Learning what a RelE/ParE-family toxin wants from a helical binder

The target is a type II toxin-antitoxin system toxin of the RelE/ParE family, from the bacterium Flexithrix dorotheae; the sequence shown may be one domain of it. Many toxins of the RelE branch are known for cutting messenger RNA on the ribosome.

Target sequence: MELYQVIFSHKAFEDVQEAVEWYEEQKQGLGIEFTLKLEEAKVLLESNPELYRKVEAEIRKMSLKKFPYALFYEIDEPAREVGIIAVLHHKRGPEVFKKRLKLE

The site combines two kinds of surface. Its helices carry a greasy centre around F13, V16, V20, T35 and L38, bordered by many acidic residues: E14, E18, E21, E24, E25 and E39. Beside them, a strand offers I7, F8 and exposed backbone, with E81 on another strand nearby.

The binder is an 82-residue minibinder that meets this site with its second and third helices.

Starting binder sequence: MSKDEERREKYLYLFEKGYELAKRSKDLEEFRKEFRKASAELAEELQRSGSKLSFFEIIQVVLEVLQETLDIMEILEEERRQ

This is the structural model for those sequences.
Amino acid sequence: MELYQVIFSHKAFEDVQEAVEWYEEQKQGLGIEFTLKLEEAKVLLESNPELYRKVEAEIRKMSLKKFPYALFYEIDEPAREVGIIAVLHHKRGPEVFKKRLKLE
Amino acid sequence: MSKDEERREKYLYLFEKGYELAKRSKDLEEFRKEFRKASAELAEELQRSGSKLSFFEIIQVVLEVLQETLDIMEILEEERRQ
Repeated sequence: MELYQVIFSHKAFEDVQEAVEWYEEQKQGLGIEFTLKLEEAKVLLESNPELYRKVEAEIRKMSLKKFPYALFYEIDEPAREVGIIAVLHHKRGPEVFKKRLKLE
Repeated sequence: MSKDEERREKYLYLFEKGYELAKRSKDLEEFRKEFRKASAELAEELQRSGSKLSFFEIIQVVLEVLQETLDIMEILEEERRQ
């Protein structure tokens, strides 16, 4: 089986933590539901990372089910890795995502 | 190491980090930011190391520790206001 290893960068994981904290403040258990949808997305990317279109250079965007967030990721084919570089709300994502790409 | 042993080890590691951050952070905003950074560094390491913890389980440990250490931080902030 030729699964990709999906890795959330520390910045992407911080995005996840911030989102989960916010959803838990809105309703107990909602942050848990958010993480379950992230796990489903991770599993899909492990198998079929090329299913989602490029939105900037080699970066692809996958919208999360149920929540208004998207995963921004790139594929490292030689390493068979999928690097999640951001997990962002769709209203704020484009600006944060572009800044993250231009900075090391 | 079993999955349960790894989970407990990471819980204790993060709790120690969170406890130290709660004692030295000036407010909840700084505490949350620093805890997120420490948690994210651990999470990236676990993803690369072949950890037995799933992504979901890593987030659960982080949230559990956060809840406990937030209580500590709130107590410390209340004491400063008195």

Each round makes one or two mutations in the baseline, the best design so far, and a variant replaces the baseline only if it is predicted to bind better. The structures and the binding outcomes alike are computed estimates, and only experiments could confirm them.

The first round tests R48E. The binder's R48, on helix 2, packs against the target's I7 and forms a salt bridge with its E81. Scored R48E. Verdict: a predicted loss, so the baseline stays. E48 has no steady contact with the target, and the nearby Q47 loses its backbone hydrogen bond to the target's Q5. The likely reason is charge: an acid now sits where a base had faced the acidic E81.

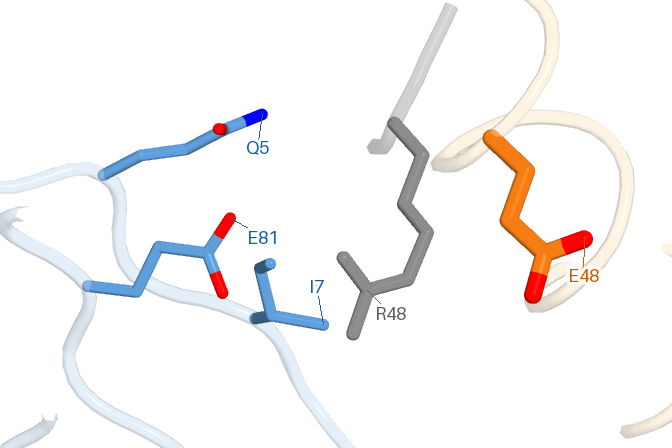
R48E on the binder, with the old side chain in gray, the new one in orange and the target's Q5, I7 and E81 in blue. The close-ups each come from a single predicted structure, whose polar contacts are dashed; the description keeps to bonds found in a majority of the models.

Next comes R36Y, also on helix 2. R36 packs on the target's Q17 and E18 and forms a salt bridge with its E21. Engagement of the target by the R36Y variant is predicted to wane sharply, and the baseline is kept. Y36 still packs on Q17 and E18, and it makes a hydrogen bond to E21. That bond probably does not make up for the lost positive charge, and the neighbouring R32 also loses its salt bridge with the target's E25.

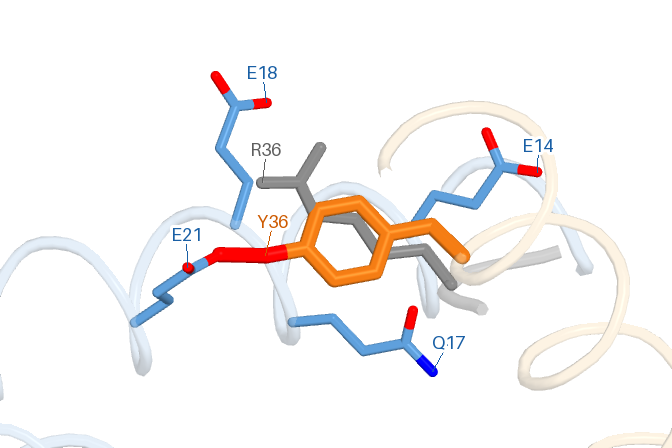
R36Y on the binder, with the target's E14, Q17, E18 and E21.

The same position is tested with R36K, which starts from the same contacts with Q17, E18 and E21 but keeps the positive charge. Predicted binding after R36K is weaker, and the baseline does not change. K36 packs on the target's E14, Q17 and E18, and its salt bridge moves from E21 to E18. R32 again loses its link to E25. Positive charge alone seems not to be enough here; arginine's larger, flatter charged group may suit the spot better.

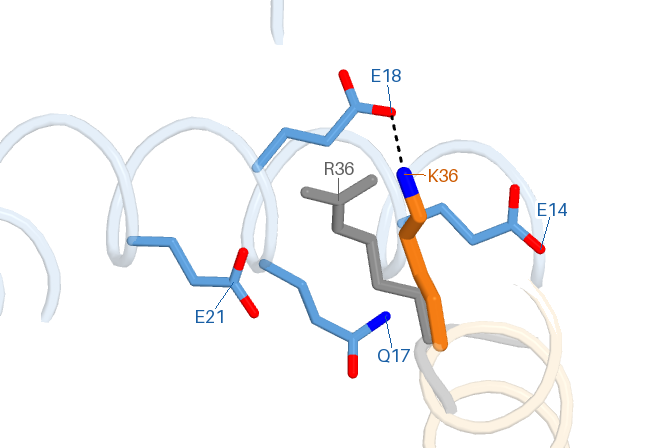
R36K on the binder, with the target's E14, Q17, E18 and E21.

The next round joins two helix 2 mutations, R32K+A43F. R32 forms salt bridges with the target's E21 and E25, while the small A43 packs on its F13. For the R32K+A43F variant, the interface with the target is predicted to bind worse, so the baseline stays. K32 only grazes E25, while F43 reaches both F8 and F13. The weakened charge pairing at 32 may outweigh the added greasy contact at 43, but the two mutations came together and this round cannot separate them.

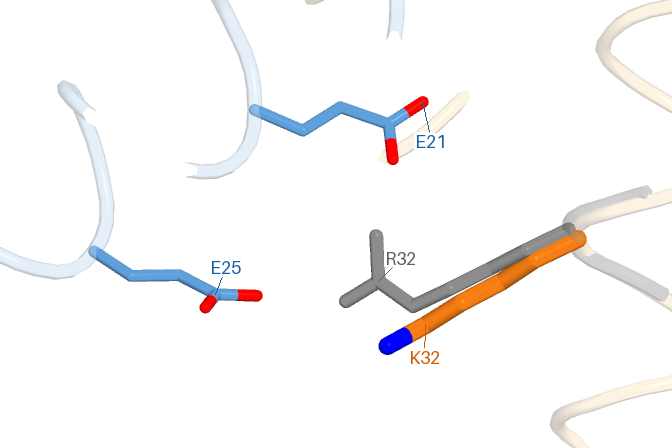
R32K on the binder, with the target's E21 and E25.

K37R swaps one positively charged residue for another on helix 2. K37 has only a slight contact with the target's E14. Scored K37R. Verdict: neutral, by prediction, and the baseline is unchanged. R37 touches E14 just as lightly. With the charge kept and so little contact to begin with, there is probably not much here to gain or lose.

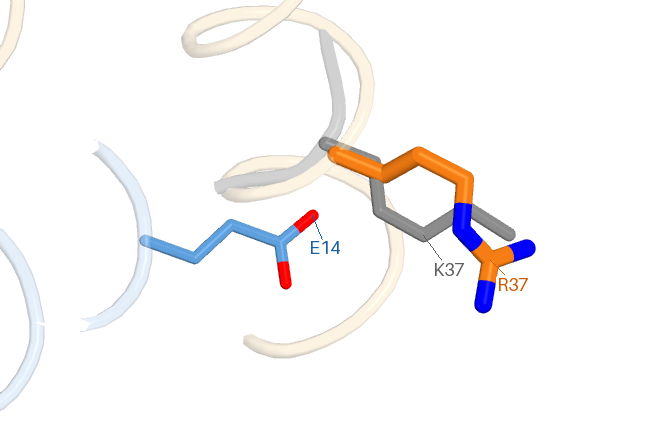
K37R on the binder, with the target's E14.

A40L+L66I changes both helices. A40, on helix 2, packs against the target's H10, F13 and E14; L66, on helix 3, packs on E21. Engagement of the target by the A40L+L66I variant is predicted to wane severely, and the baseline holds. The model cannot place this variant on the target with confidence, so there are no new contacts to read. Leucine may be too bulky for position 40, but L66I could share the blame.

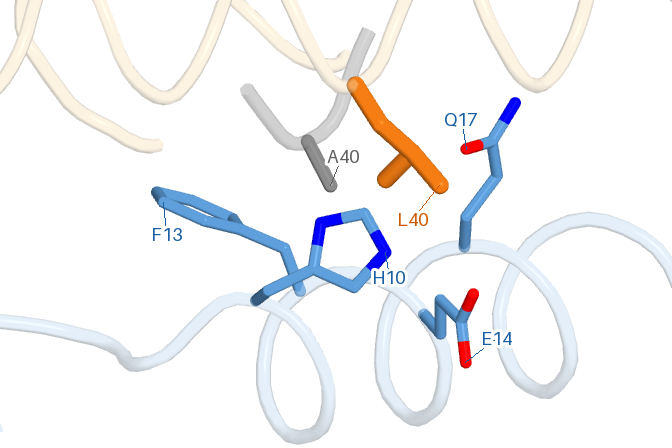
A40L on the binder, with the target's H10, F13, E14 and Q17.

R48N returns to the residue that packs on the target's I7 and pairs with E81. Binding after R48N is expected to be weaker, and the baseline remains. N48 makes only a faint contact with I7 and none with E81, and Q47 again loses its backbone hydrogen bond to Q5. Asparagine is shorter and uncharged, so it cannot replace the salt bridge.

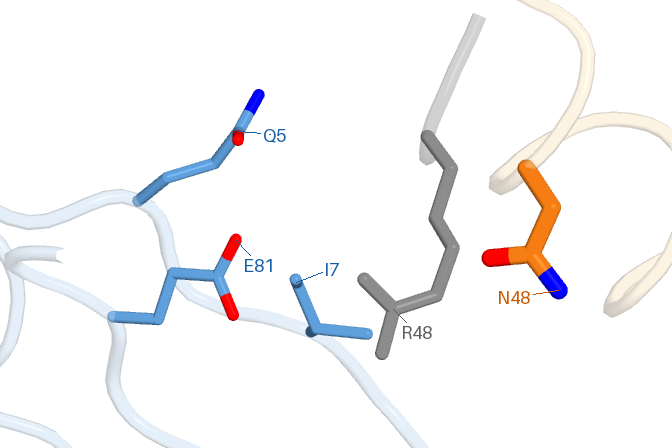
R48N on the binder, with the target's Q5, I7 and E81.

F55Y adds a single hydroxyl group on helix 3. F55 sits among the target's F8, F13, L38 and K42. For the F55Y variant, the interface with the target is predicted to bind far worse, and the baseline stays. Y55 still packs on F8 and F13 and now reaches V16, but it no longer touches L38 or K42. A polar hydroxyl is probably poorly suited to such greasy surroundings.

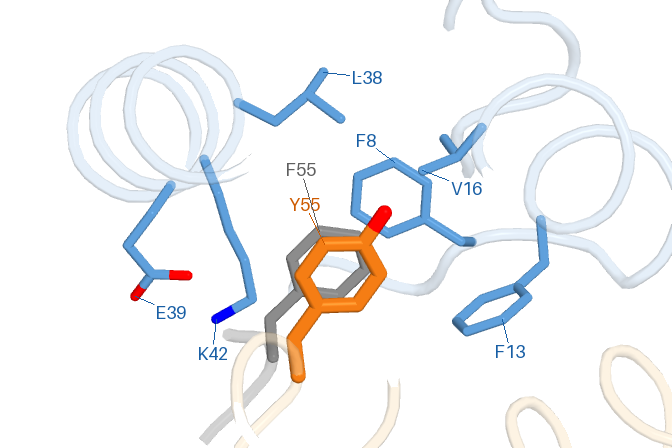
F55Y on the binder, with the target's F8, F13, V16, L38, E39 and K42.

A40L is now tried alone, in place of the alanine that packs on the target's H10, F13 and E14. Scored A40L. Verdict: a large predicted loss, leaving the baseline as it was. Once more the model gives no trustworthy placement. Leucine by itself is therefore enough to bring the prediction down, most likely because there is too little room for it beside the target.

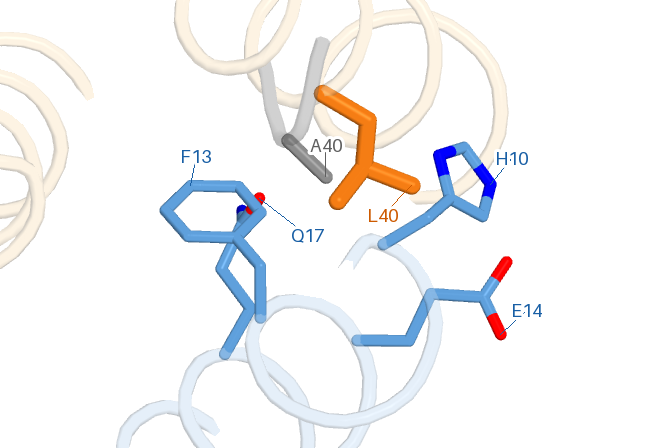
A40L on the binder, made alone, with the target's H10, F13, E14 and Q17.

L63G removes a whole side chain from helix 3. L63 packs on the target's V20. Engagement of the target by the L63G variant is predicted to persist about unchanged, and the baseline is retained. G63 makes no steady contact, and the nearby V62 stops packing on F13. The leucine's single contact was probably contributing little.

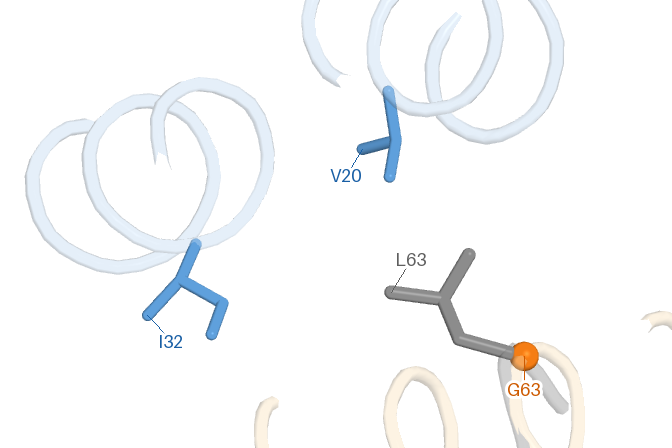
L63G on the binder, with the target's V20 and I32.

R32N tests the arginine that bridges the target's E21 and E25. Predicted binding after R32N is weaker, so the baseline stays. N32 has no steady contact with the target. An uncharged, shorter side chain cannot form those salt bridges, which is the simplest explanation.

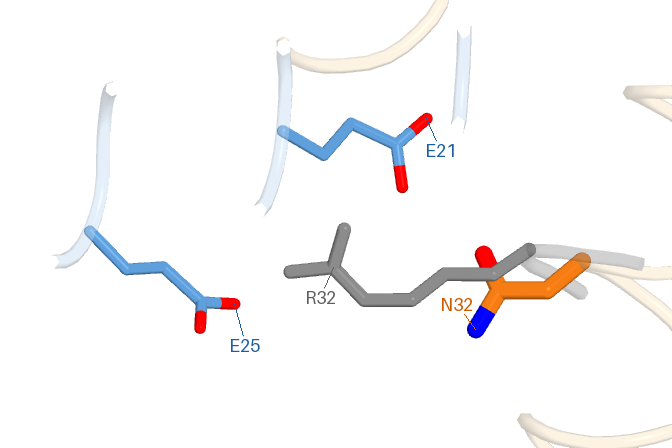
R32N on the binder, with the target's E21 and E25.

A40G+F56V makes two side chains smaller. A40 packs on the target's H10, F13 and E14; F56, on helix 3, packs on I32, T35 and L36. For the A40G+F56V variant, the interface with the target is predicted to bind better, and this design becomes the new baseline. G40 lies only lightly against H10, F13 and Q17, while V56 packs on T35 and E39. Nearby, the binder's S39 gains a hydrogen bond to the target's Q17. Less crowding may be what helps, though the round does not show how much each mutation adds.

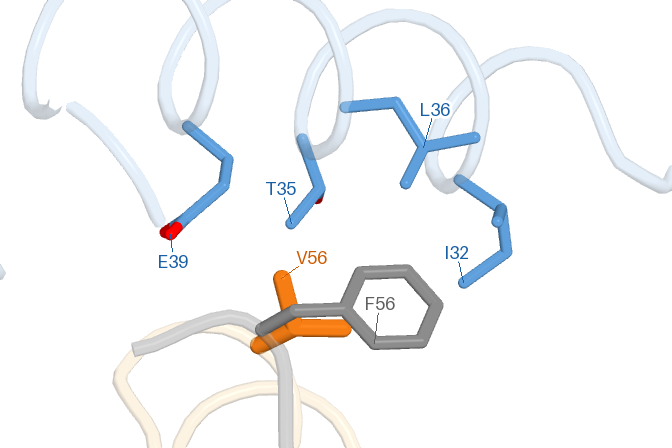
F56V on the binder, with the target's I32, T35, L36 and E39.

From this new baseline, L63F enlarges the helix 3 residue that packs on the target's V20. Scored L63F. Verdict: a predicted gain, so the baseline now carries F63 as well as G40 and V56. F63 keeps V20 and adds E24, and the binder's I59 now also packs on V16. The larger aromatic ring probably covers more of the target's surface than leucine did.

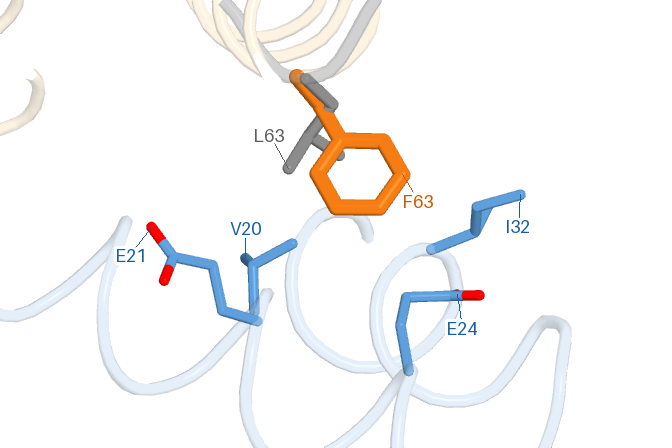
L63F on the binder, with the target's V20, E21, E24 and I32.

V56F puts phenylalanine back at position 56 and leaves G40 and F63 in place. V56 packs on the target's T35 and E39. Engagement of the target by the V56F variant is predicted to wane, and the baseline keeps its valine. F56 touches T35 and L36 but not E39, and I59 loses V16. The smaller side chain appears to fit better at this position, although the contacts alone do not fully explain why.

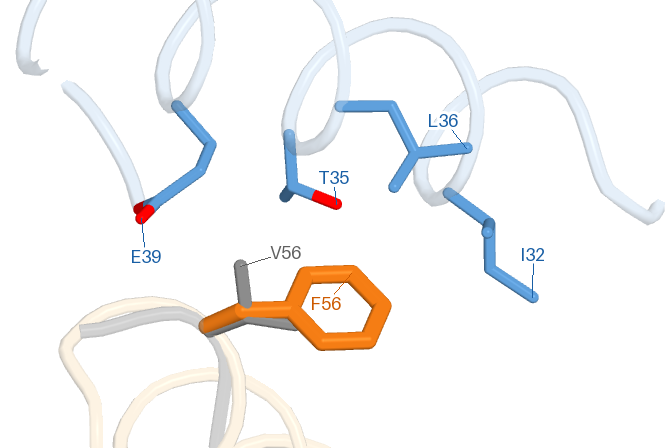
V56F on the binder, with the target's I32, T35, L36 and E39.

F55Y is repeated in the improved baseline, where F55 still packs on the target's F8, F13, L38 and K42. Binding after F55Y is predicted to be much weaker, and the baseline is unchanged. Y55 keeps F8, F13 and K42 but loses L38. As before, the likely cost is a polar group placed among greasy neighbours.

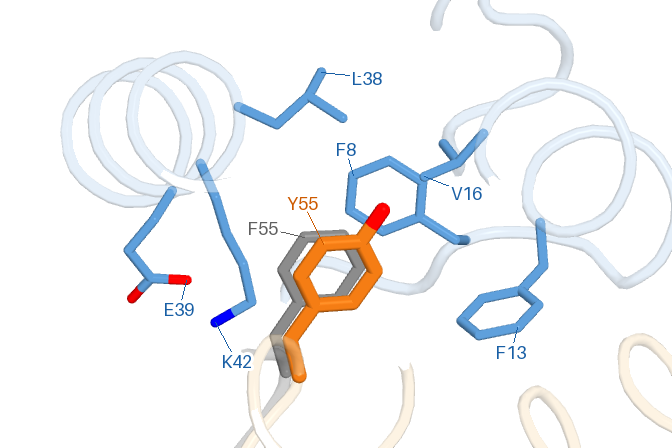
F55Y on the binder, made in the later baseline, with the target's F8, F13, V16, L38, E39 and K42.

R36K is also repeated. In this baseline R36 packs on the target's Q17 and E18, forms a salt bridge with E21, and makes a hydrogen bond to Q17 through its own backbone. For the R36K variant, the interface with the target is predicted to bind worse, and the baseline stays. K36 keeps the backbone bond and the packing on Q17 but loses E18 and the salt bridge, and R32 loses its bridge to E25. Lysine again seems a poor stand-in for arginine.

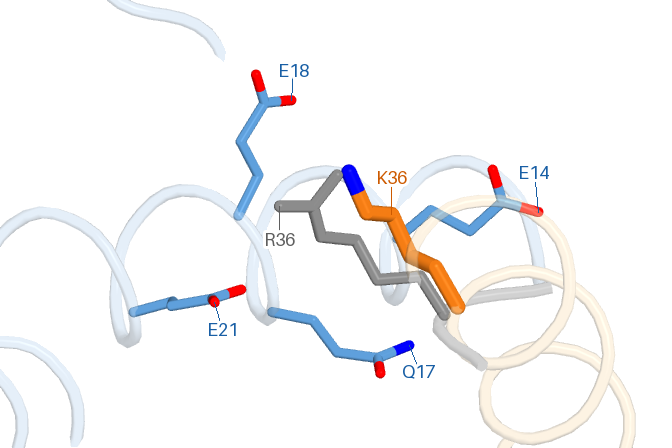
R36K on the binder, made in the later baseline, with the target's E14, Q17, E18 and E21.

G40D places an acid at the close-packed position on helix 2, where G40 rests lightly against the target's H10, F13 and Q17. Scored G40D. Verdict: a large predicted loss, and the baseline remains. The model finds no reliable placement for the variant. Aspartate is both larger than glycine and negatively charged, and the target's acidic E14 is close by; either property could be to blame.

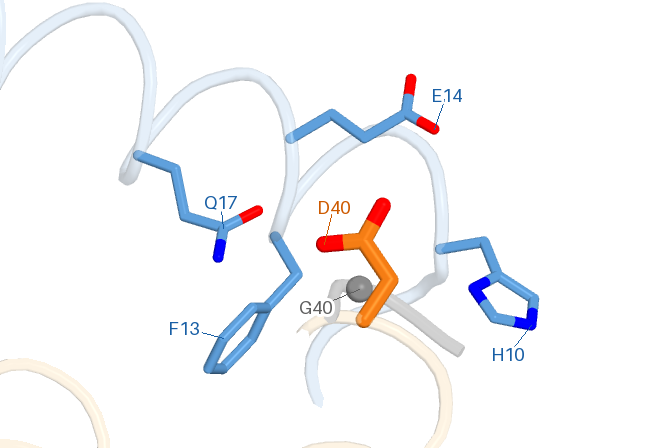
G40D on the binder, with the target's H10, F13, E14 and Q17.

R36Y+S39G changes two neighbouring helix 2 positions: R36, with its salt bridge to the target's E21, and S39, with its hydrogen bond to Q17. Engagement of the target by the R36Y+S39G variant is predicted to wane, so the baseline stays. Y36 packs on E14, Q17 and E18 and makes a hydrogen bond to E21, while G39 merely brushes F13. One salt bridge and one hydrogen bond are gone, but their separate costs cannot be told from this pair.

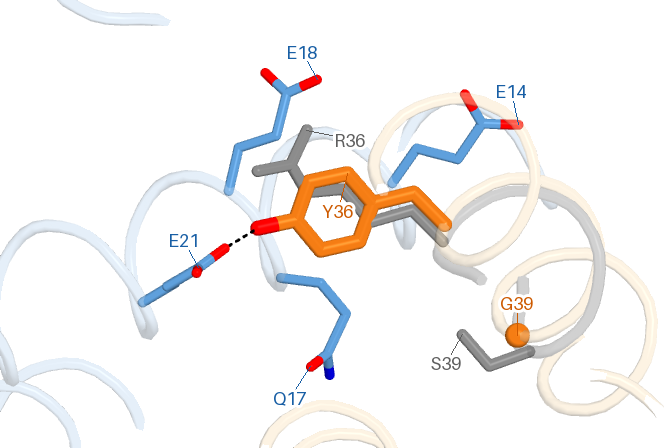
R36Y+S39G on the binder, with the target's E14, Q17, E18 and E21.

R36T+Q47M alters both ends of the helix 2 contact. R36 has the contacts just described; Q47 packs on the target's I7 and F8, and makes one hydrogen bond to Q5 through its own backbone and another from its side chain to the backbone of F8. Binding after R36T+Q47M is predicted to be far weaker, and the baseline is kept. T36 touches only E14 and Q17, and M47 packs on I7, F8 and K42 without either hydrogen bond. The loss of charge and polar bonding probably matters, with the shares of the two mutations unknown.

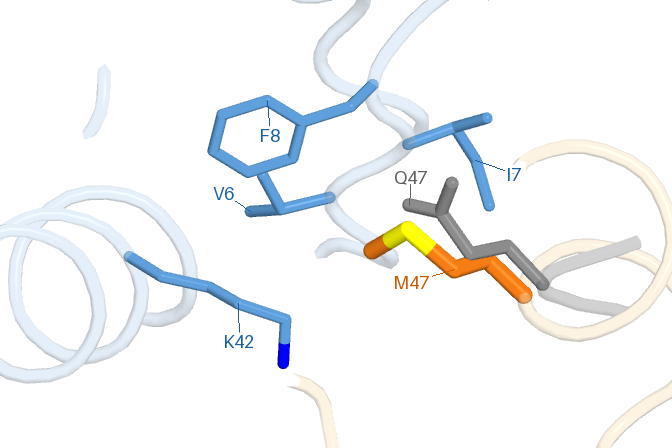
Q47M on the binder, with the target's V6, I7, F8 and K42.

The best design overall is therefore the start plus A40G, F56V and L63F, and it is predicted to bind far better than the start.

Final binder sequence: MSKDEERREKYLYLFEKGYELAKRSKDLEEFRKEFRKASGELAEELQRSGSKLSFVEIIQVVFEVLQETLDIMEILEEERRQ

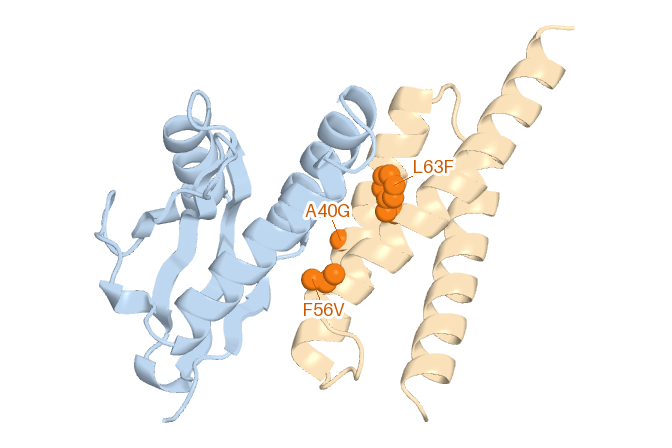
The whole final complex, with the target in pale blue, the binder in pale orange and the side chains that differ from the start as orange spheres.

Taken together, the predictions favor a binder that answers this target's two surfaces differently. Against the acidic helices they favor arginine at 32 and 36: every replacement tried at either position is predicted to be worse, including lysine, though some came paired with other mutations. Arginine also suits 48, near E81, where both an acid and a neutral residue do worse. In the greasy centre, 55 calls for phenylalanine without a hydroxyl, and 63 gains from a broad aromatic side chain. Position 56 favors valine over phenylalanine, at least in the later baseline. Position 40 needs to stay very small: leucine and aspartate both fail badly in the model, while glycine is part of a predicted gain whose share is not isolated. Glutamine at 47 looks worth keeping for its bonds along the strand, but it was tested only alongside a change at 36. What to avoid is bulk at 40, a polar group at 55, and the loss of positive charge facing the target's acids.